# Nanobody substitutions against a virulence factor domain-containing protein

The target is a virulence factor domain-containing protein from the FCB group.

Target sequence: MPQIQILYWRQIPAQVRVFDGRRPLTEQLPDRFQQHIDRIAMREGLAGTDEYLAQWNWSSKQECEGDAQQLLRQTVDQLIADHDPETQEPDARDTPTLTTEPEDV

Starting nanobody, numbered sequentially along the chain: QWQLVESGGGLVQAGGSLRLSCTASGFTFPPLAMGWYRQTAGNEREWVAWIFLGGLAVYADSVKGRFTISRDNAKNTVYLQMNSLKPEDTAVYYCAALSIDGDTDRKRRYWGQGTPVTVSS

Co-folded model of the target and the binder:
């Protein structure tokens, strides 16, 4: 069964990968998602910090039936549809960002 | 295996310009952010400039208006255009990258070997 993961910075998706073998199929979301991440990180003074890196996380793997390339496309399209670019900038300056999982950062 | 390869350092007279470049390779996932640090003998590395994956740039106060960082994501390359150079800018310049290790999914900061810059008066 193919497995799907989404790479998030906090709650903002940036990339999708689908495993159906050793190397995953991957796709970046549209540039506006990364631009959103960058604006929040800059506003909070996270440039060059371990805190910025610590907020990147892969979701748990989700098993799905189907063709891996179709699943990748469908997942990307769903994330685009679910995230309105004009109104979906979270007010992240009020969100705690100091709690991290153990990591090599 | 990953690499960060810097180039463009050298000797230049005060008021001159240099362009540094740093190419990232061997990462299964492109670097999430890249930047430049510099170090003089006997001192800790000092942050100079940082660029996020989406292209937003941040600078240390000492270089604002003189240095410009840019990124070519297709080549995984970051550039530091250094104008109006001063003797105080003399240092070894290090490229740094934040990335996720494709084999272990560990989040890591990576360093280049450094490229020396000397600004003579």
């Amino acid at each position: 069964m193919p497995q799907i993961q989404i790479l998030y910075w906090r709650q903002i998706p940036a990339q999708v990968r689908v495993f159906d073998g050793r190397r995953p199929l991957t796709e970046q979301l549209p540039d506006r998602f990364q631009q959103h991440i960058d604006r929040i990180a800059m506003r909070e003074g996270l440039a060059g910090t371990d805190e910025y890196l610590a907020q990147w996380n892969w979701s748990s793997k989700q098993e799905c039936e189907g063709d891996a390339q179709q699943l990748l496309r469908q997942t990307v399209d769903q994330l685009i549809a679910d995230h309105d670019p004009e109104t979906q900038e979270p007010d992240a300056r009020d969100t705690p960002t100091l709690t991290t999982e153990p990591e090599d950062v | 295996q990953w690499q960060l390869v810097e180039s463009g350092g050298g000797l230049v007279q005060a008021g001159g310009s240099l362009r540094l470049s740093c190419t990232a390779s061997g990462f299964t996932f492109p670097p999430l952010a890249m930047g430049w640090y510099r170090q003089t003998a006997g001192n800790e590395r000092e942050w100079v400039a940082w660029i996020f994956l989406g292209g937003l740039a941040v600078y240390a106060d000492s270089v604002k208006g003189r240095f410009t960082i840019s990124r070519d994501n297709a080549k995984n390359t970051v550039y530091l255009q250094m104008n109006s150079l001063k003797p105080e800018d003399t240092a070894v310049y290090y490229c740094a990258a934040l990335s996720i290790d494709g084999d272990t999914d560990r989040k890591r900061r990576y360093w280049g070997q450094g490229t020396p810059v000397t600004v003579s008066s």

All structures here are predicted, and each outcome comes from comparing computed interfaces rather than from measurement.

## Arginine 109 to serine

Changing binder arginine 109 to serine in CDR3 is expected to leave binding about the same. Arg109 forms a salt bridge with target Asp50 and a hydrogen bond to the target Gly48 backbone, whereas serine only grazes target Leu53. New backbone hydrogen bonds, from binder Leu32 to target Tyr52 and from binder Gly55 and Leu56 to target Asp38, may offset the loss. The starting design remains the baseline.

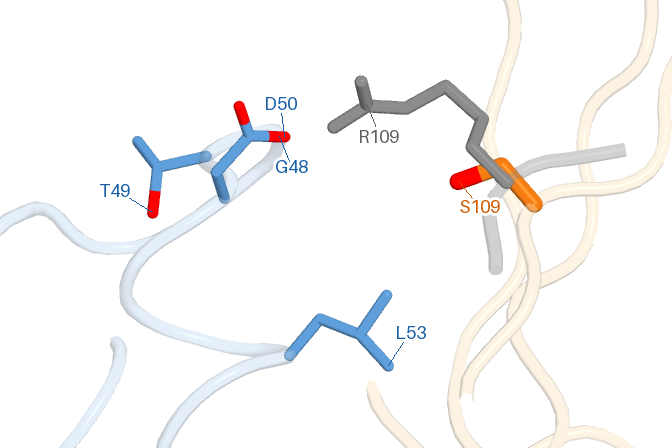
Arginine 109 to serine, with the old side chain gray, the new one orange, and target Gly48, Thr49, Asp50 and Leu53 blue. Only one of the repeated predictions is pictured each time, with dashes for its possible hydrogen bonds; the discussion ignores those that don't recur across predictions.

## Proline 30 to methionine

With proline 30 changed to methionine in CDR1, the nanobody is expected to be an equally strong binder. Pro30 only brushes target Gln28, and methionine finds no lasting partner. The baseline stays.

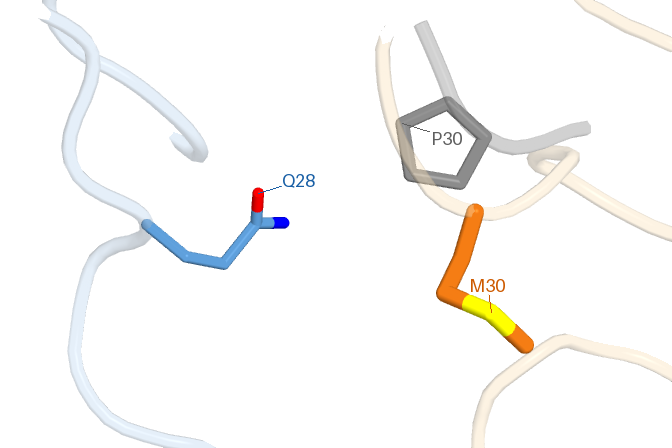
Proline 30 to methionine, beside target Gln28.

## Isoleucine 100 to threonine and arginine 109 to asparagine

The variant combining isoleucine 100 to threonine with arginine 109 to asparagine is expected to be a weaker binder. In the baseline CDR3, Ile100 rests against target Leu7 while Arg109 holds target Gly48 and Asp50. Threonine is less hydrophobic, and asparagine is shorter and uncharged, so either could be costly. The variant cannot be placed reliably on the target, leaving its contacts unknown, and is dropped.

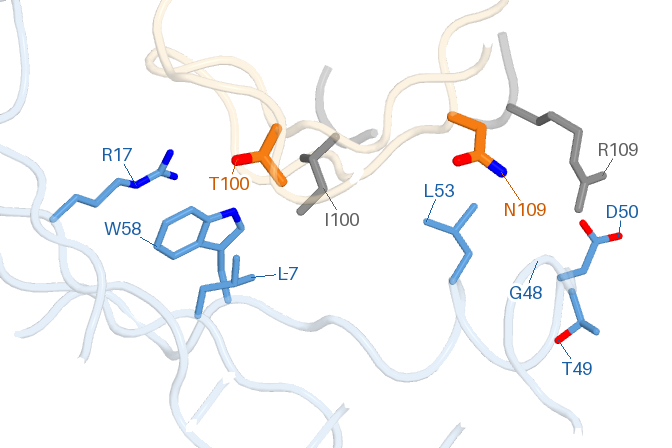
Isoleucine 100 to threonine and arginine 109 to asparagine, with target residues including Leu7, Gly48 and Asp50.

## Arginine 109 to lysine

Arginine 109 to lysine is expected to give neither a stronger nor a weaker binder. Lysine keeps the positive charge but only skims target Gly48, Asp50 and Leu53, without the salt bridge or hydrogen bond. As with serine, those bonds appear dispensable in this background. The baseline keeps arginine.

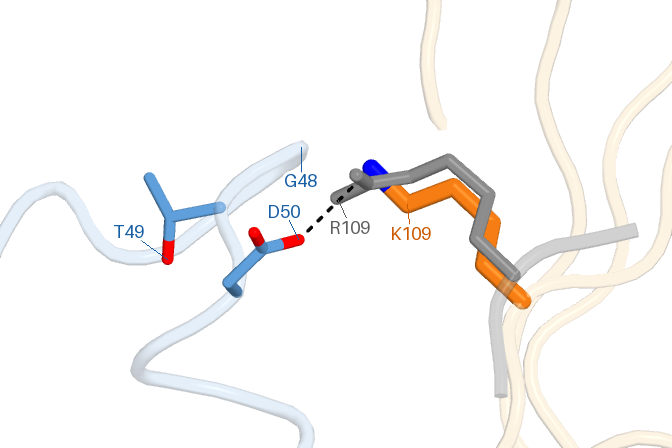
Arginine 109 to lysine, near target Gly48, Thr49 and Asp50.

## Leucine 98 to tyrosine

Predicted binding is essentially unchanged by leucine 98 to tyrosine in CDR3. Binder Leu98 lies against Tyr52 and Leu53 on a target helix. Tyrosine keeps only the Leu53 contact, and binder Arg109 loses its hydrogen bond to target Gly48. The ring seems tolerated without adding anything, and is not adopted.

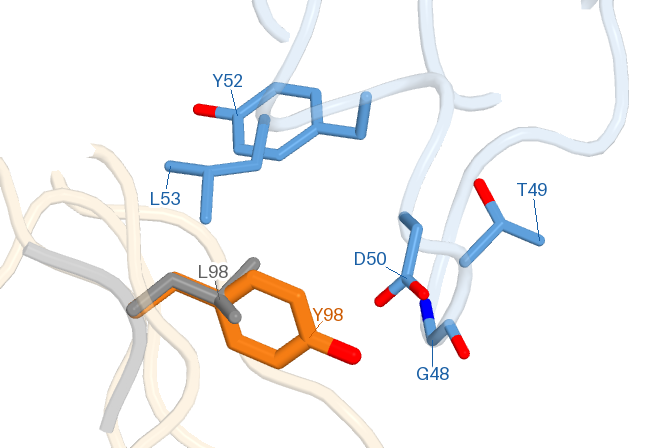
Leucine 98 to tyrosine, with target Gly48, Thr49, Asp50, Tyr52 and Leu53.

## Aspartate 105 to histidine and lysine 107 to tryptophan

A weaker binder is expected from aspartate 105 to histidine together with lysine 107 to tryptophan, both in CDR3. Asp105 pairs with target Arg17 and touches target Trp58. Lys107 lies along target Leu53 and Trp56, and hydrogen-bonds to target Asn57 and the backbone of Ala54 and Trp56. A rigid indole probably cannot reproduce that network, but the variant has no dependable binding geometry, and the two effects cannot be separated. Neither substitution is kept.

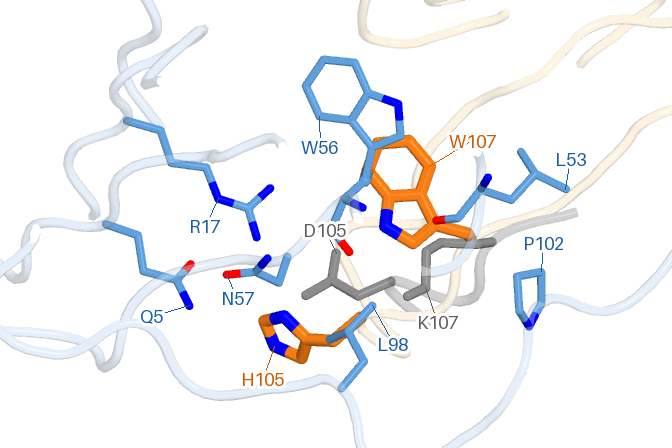
Aspartate 105 to histidine and lysine 107 to tryptophan, with target residues including Arg17, Leu53, Trp56 and Asn57.

## Arginine 106 to glutamate

The arginine 106 to glutamate variant is expected to bind about as well as the baseline, which stands. Neither side chain at this CDR3 position engages the target consistently, which probably explains why even a charge reversal is tolerated.

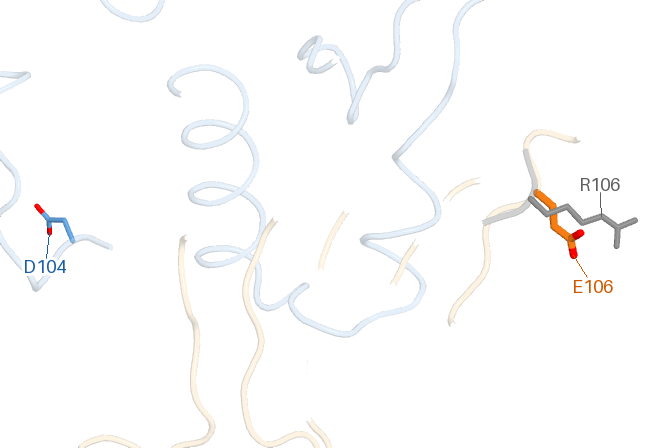
Arginine 106 to glutamate, shown with target Asp104.

## Leucine 53 to glycine

Changing binder leucine 53 to glycine in CDR2 is expected to make a stronger binder. The leucine sits against target Gln34, while glycine makes only faint contact with Gln34 and Asp38 on the same helix. The backbone of binder Gly55 and Leu56 now hydrogen-bonds to target Asp38, suggesting that a smaller, more flexible residue lets the loop settle against the helix. These bonds also appear with Ser109 without a net gain, so they may be only part of the reason. This variant becomes the baseline.

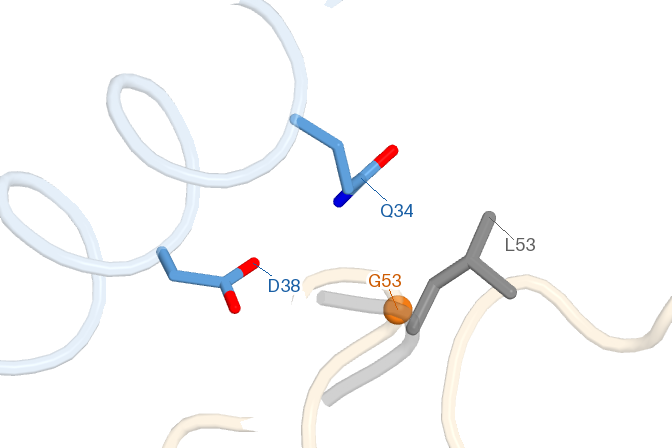
Binder leucine 53 to glycine, beside target Gln34 and Asp38.

## Proline 30 to leucine

Proline 30 to leucine is expected to yield a binder of similar strength. Pro30 has no persistent target contact in this baseline, and leucine just reaches target Gln28. Like methionine, it appears too peripheral to matter and is not carried forward.

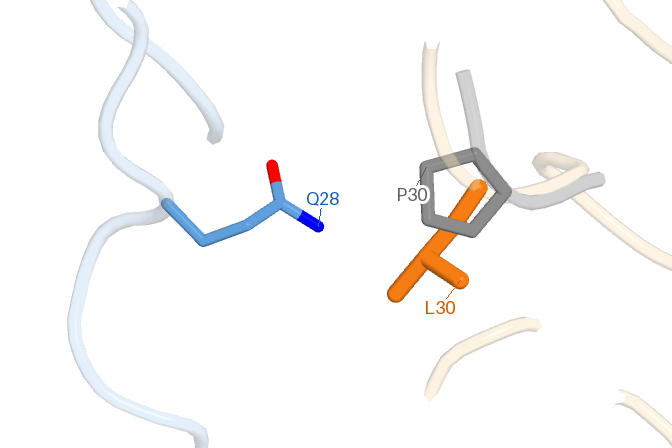
Proline 30 to leucine, near target Gln28.

## Lysine 107 to tyrosine

With lysine 107 changed to tyrosine, the nanobody is expected to be a much weaker binder. Tyrosine packs against target Leu7 and Trp56 but makes none of lysine's hydrogen bonds to target Ala54, Trp56 and Asn57. CDR2 also suffers: Phe52 leaves target Met42, and Gly55 and Leu56 lose their bonds to target Asp38.

New packing of binder Trp47 on target Ala47 and binder Ile100 on target Trp58 does not compensate. The site probably needs lysine's flexible chain and hydrogen-bonding amino tip, and Lys107 stays.

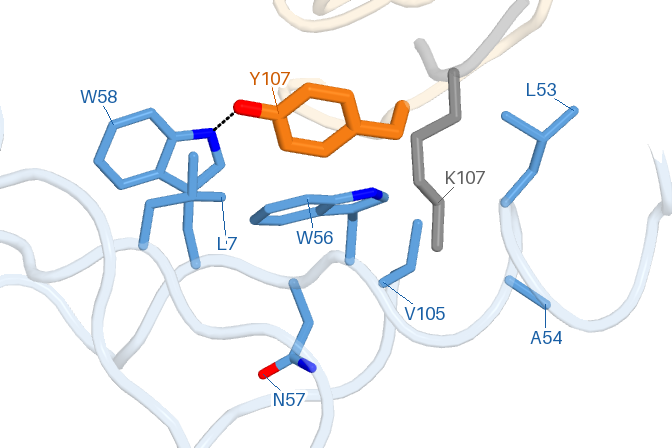
Lysine 107 to tyrosine, with target residues including Leu7, Ala54, Trp56 and Asn57.

## Arginine 108 to isoleucine and arginine 109 to glutamine

Together, arginine 108 to isoleucine and arginine 109 to glutamine are expected to produce a weaker binder. Arg108 only brushes target Leu53, while Arg109 bonds to target Gly48 and Asp50. Neither replacement keeps a steady contact, although binder Ile100 gains one with target Trp58. Position 109 gives up more, but this pair does not isolate its effect. The baseline is unchanged.

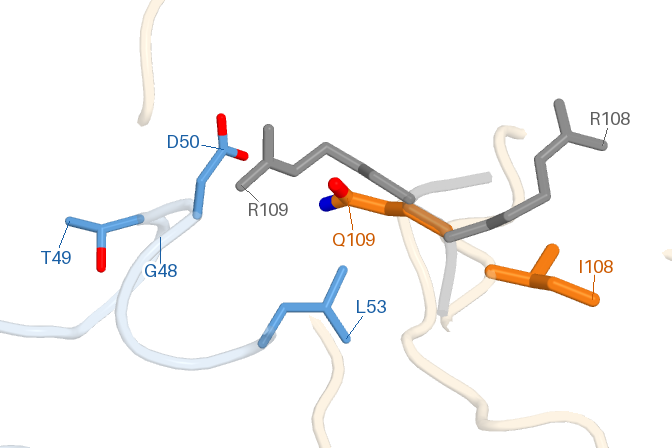
Arginine 108 to isoleucine and arginine 109 to glutamine, with target Gly48, Thr49, Asp50 and Leu53.

## Arginine 109 to asparagine

On its own, arginine 109 to asparagine is expected to give a weaker binder, and it is not kept. Light contact with target Asp50 and Leu53 replaces the salt bridge and hydrogen bond. That loss cannot be the whole explanation, because serine and lysine lose the same bonds at no clear cost. Those variants come from the starting design, so the difference may lie in asparagine itself or in the Gly53 background.

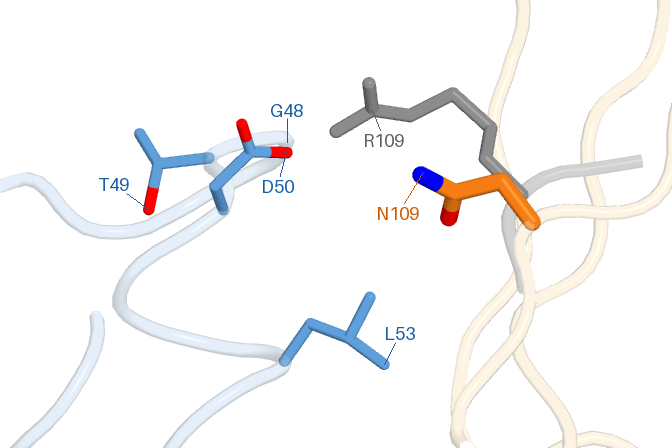
Arginine 109 to asparagine, near target Gly48, Thr49, Asp50 and Leu53.

## Alanine 33 to valine

The alanine 33 to valine variant, altered in CDR1, is expected to be a weaker binder. Valine packs against target Tyr52, which alanine scarcely reaches, and binder Trp47 gains contact with target Ala47 and Gly48. However, binder Phe52 loses target Met42 and Ala47, and binder Tyr37 loses its hydrogen bond to the target Gly48 backbone. Valine branches close to the backbone and may crowd its neighbors. It is not adopted.

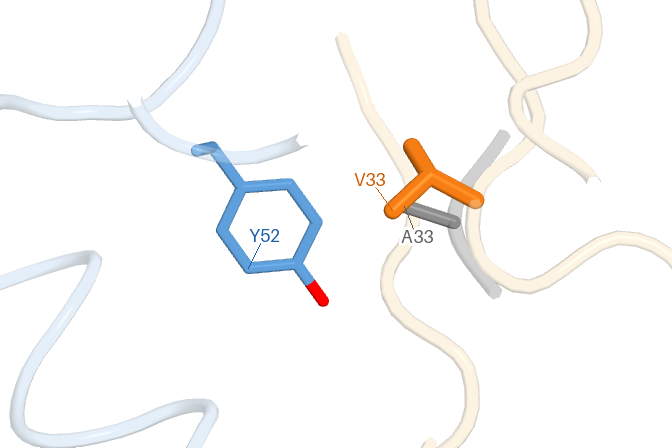
Alanine 33 to valine, beside target Tyr52.

## Leucine 32 to tyrosine

Leucine 32 to tyrosine in CDR1 is predicted to weaken binding. Tyrosine preserves leucine's contact with target Trp56 and adds target Leu7, but the backbone of binder Leu56 no longer bonds to target Asp38. The larger ring may shift how the nanobody sits. The baseline retains leucine.

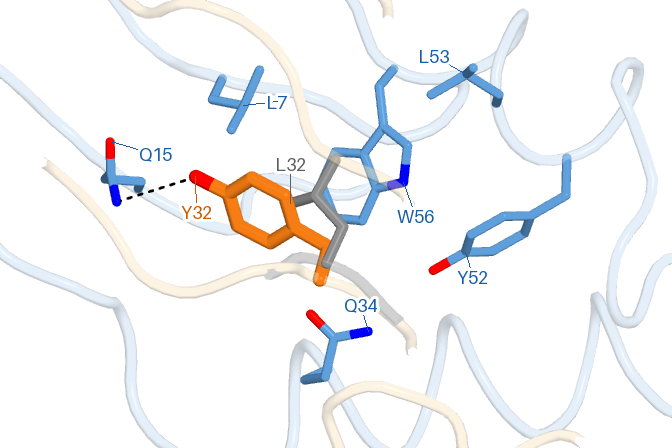
Leucine 32 to tyrosine, with target residues including Leu7, Tyr52 and Trp56.

## Phenylalanine 29 to leucine and alanine 33 to methionine

A stronger binder is expected from phenylalanine 29 to leucine together with alanine 33 to methionine, both in CDR1. Phe29 rests on target Trp58, whereas leucine only grazes target Gln15 and Trp58. Met33 extends to pack against target Ala47 and Tyr52, and its unbranched chain may fill this space more comfortably than valine does.

Binder Leu56 and Leu98 gain contact with target Arg39 and Gly48, respectively. The hydrogen bonds from binder Tyr37 to target Gly48 and from binder Gly55 and Leu56 to target Asp38 disappear. Better packing may outweigh them, though neither substitution can be credited alone. Both enter the baseline.

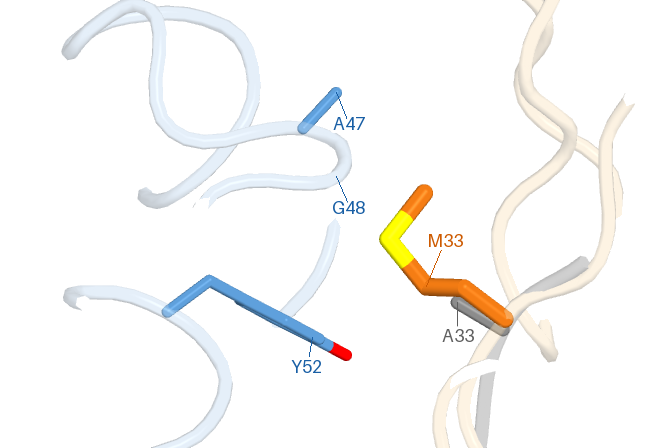
Alanine 33 to methionine, with target Ala47, Gly48 and Tyr52.

## Aspartate 105 to glycine

With aspartate 105 changed to glycine, the nanobody is expected to be a stronger binder. The salt bridge to target Arg17 goes, and packing on target Trp58 fades to a light touch. In exchange, binder Leu29 settles against target Trp58, and binder Ile100 against target Asn57 and Trp58. Glycine may provide the room or flexibility for these hydrophobic side chains to reach the target strand. This variant becomes the baseline.

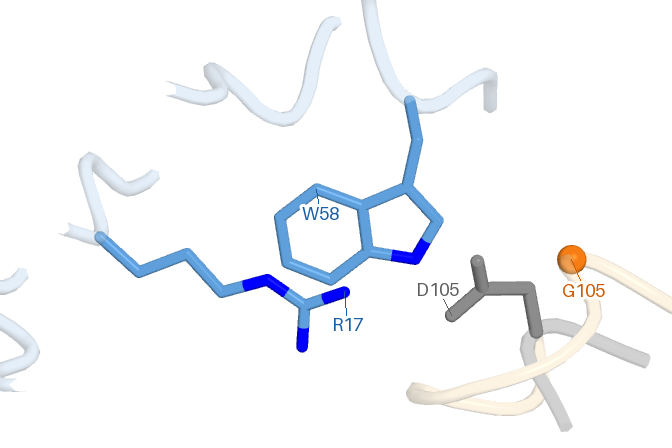
Aspartate 105 to glycine, beside target Arg17 and Trp58.

## Phenylalanine 52 to leucine and isoleucine 100 to leucine

Combining phenylalanine 52 to leucine in CDR2 with isoleucine 100 to leucine in CDR3 is expected to make a much weaker binder. Leu52 keeps target Asp38, Ala47 and Tyr52 but loses Ala41 and Met42. Leu100 keeps target Leu7 and Trp58 but loses Trp56 and Asn57.

Binder Met33 shifts from target Ala47 to Gly48, while binder Trp50 and Leu98 lose target Ala47 and Gly48, respectively. Restored bonds from binder Gly55 and Leu56 to target Asp38 do not rescue the variant. Both replacements are hydrophobic, so shape probably matters at one or both sites. Neither is kept.

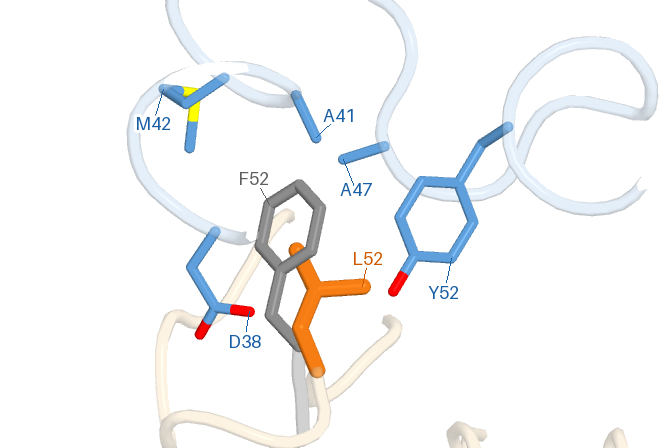
Phenylalanine 52 to leucine, with target Asp38, Ala41, Met42, Ala47 and Tyr52.

## The design with Leu29, Met33, Gly53 and Gly105

The best design carries phenylalanine 29 to leucine, alanine 33 to methionine, leucine 53 to glycine and aspartate 105 to glycine. It is expected to be a much stronger binder than the starting nanobody, and its interface is modelled with confidence.

Final sequence: QWQLVESGGGLVQAGGSLRLSCTASGFTLPPLMMGWYRQTAGNEREWVAWIFGGGLAVYADSVKGRFTISRDNAKNTVYLQMNSLKPEDTAVYYCAALSIDGDTGRKRRYWGQGTPVTVSS

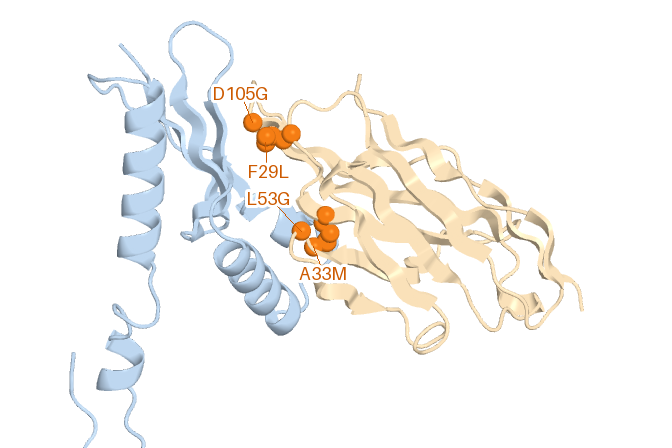
The final complex, with the target pale blue, the binder pale orange and the side chains that differ from the start as orange spheres.

## What the predictions favor

The predictions favor closely fitted hydrophobic side chains. Binder Met33, Trp50, Phe52, Leu56, Val58 and Leu98 cover the target's helix and loop surface around Met42, Ala47 and Tyr52. Binder Leu29, Leu32 and Ile100 cover the target strand residues Leu7, Trp56 and Trp58.

Among polar side chains, they favor Lys107 for its hydrogen bonds to target Ala54, Trp56 and Asn57. Arg109 is the safer choice opposite target Gly48 and Asp50, although the starting design tolerates serine and lysine there. The binder backbone also contributes, with Gly54, Asp101 and Gly102 bonding to target Asp38, Trp58 and Arg17, respectively. Glycine is favored at binder positions 53 and 105, probably because it lets nearby residues fit, while the substitutions tried at 30 and 106 make little difference.

The predictions disfavor tyrosine at binder position 107 or 32, valine at 33, asparagine at 109, and leucine at 52 and 100 together. They do not reliably reward an added contact or hydrogen bond, so substitutions that gain one at the expense of the surrounding fit are best avoided.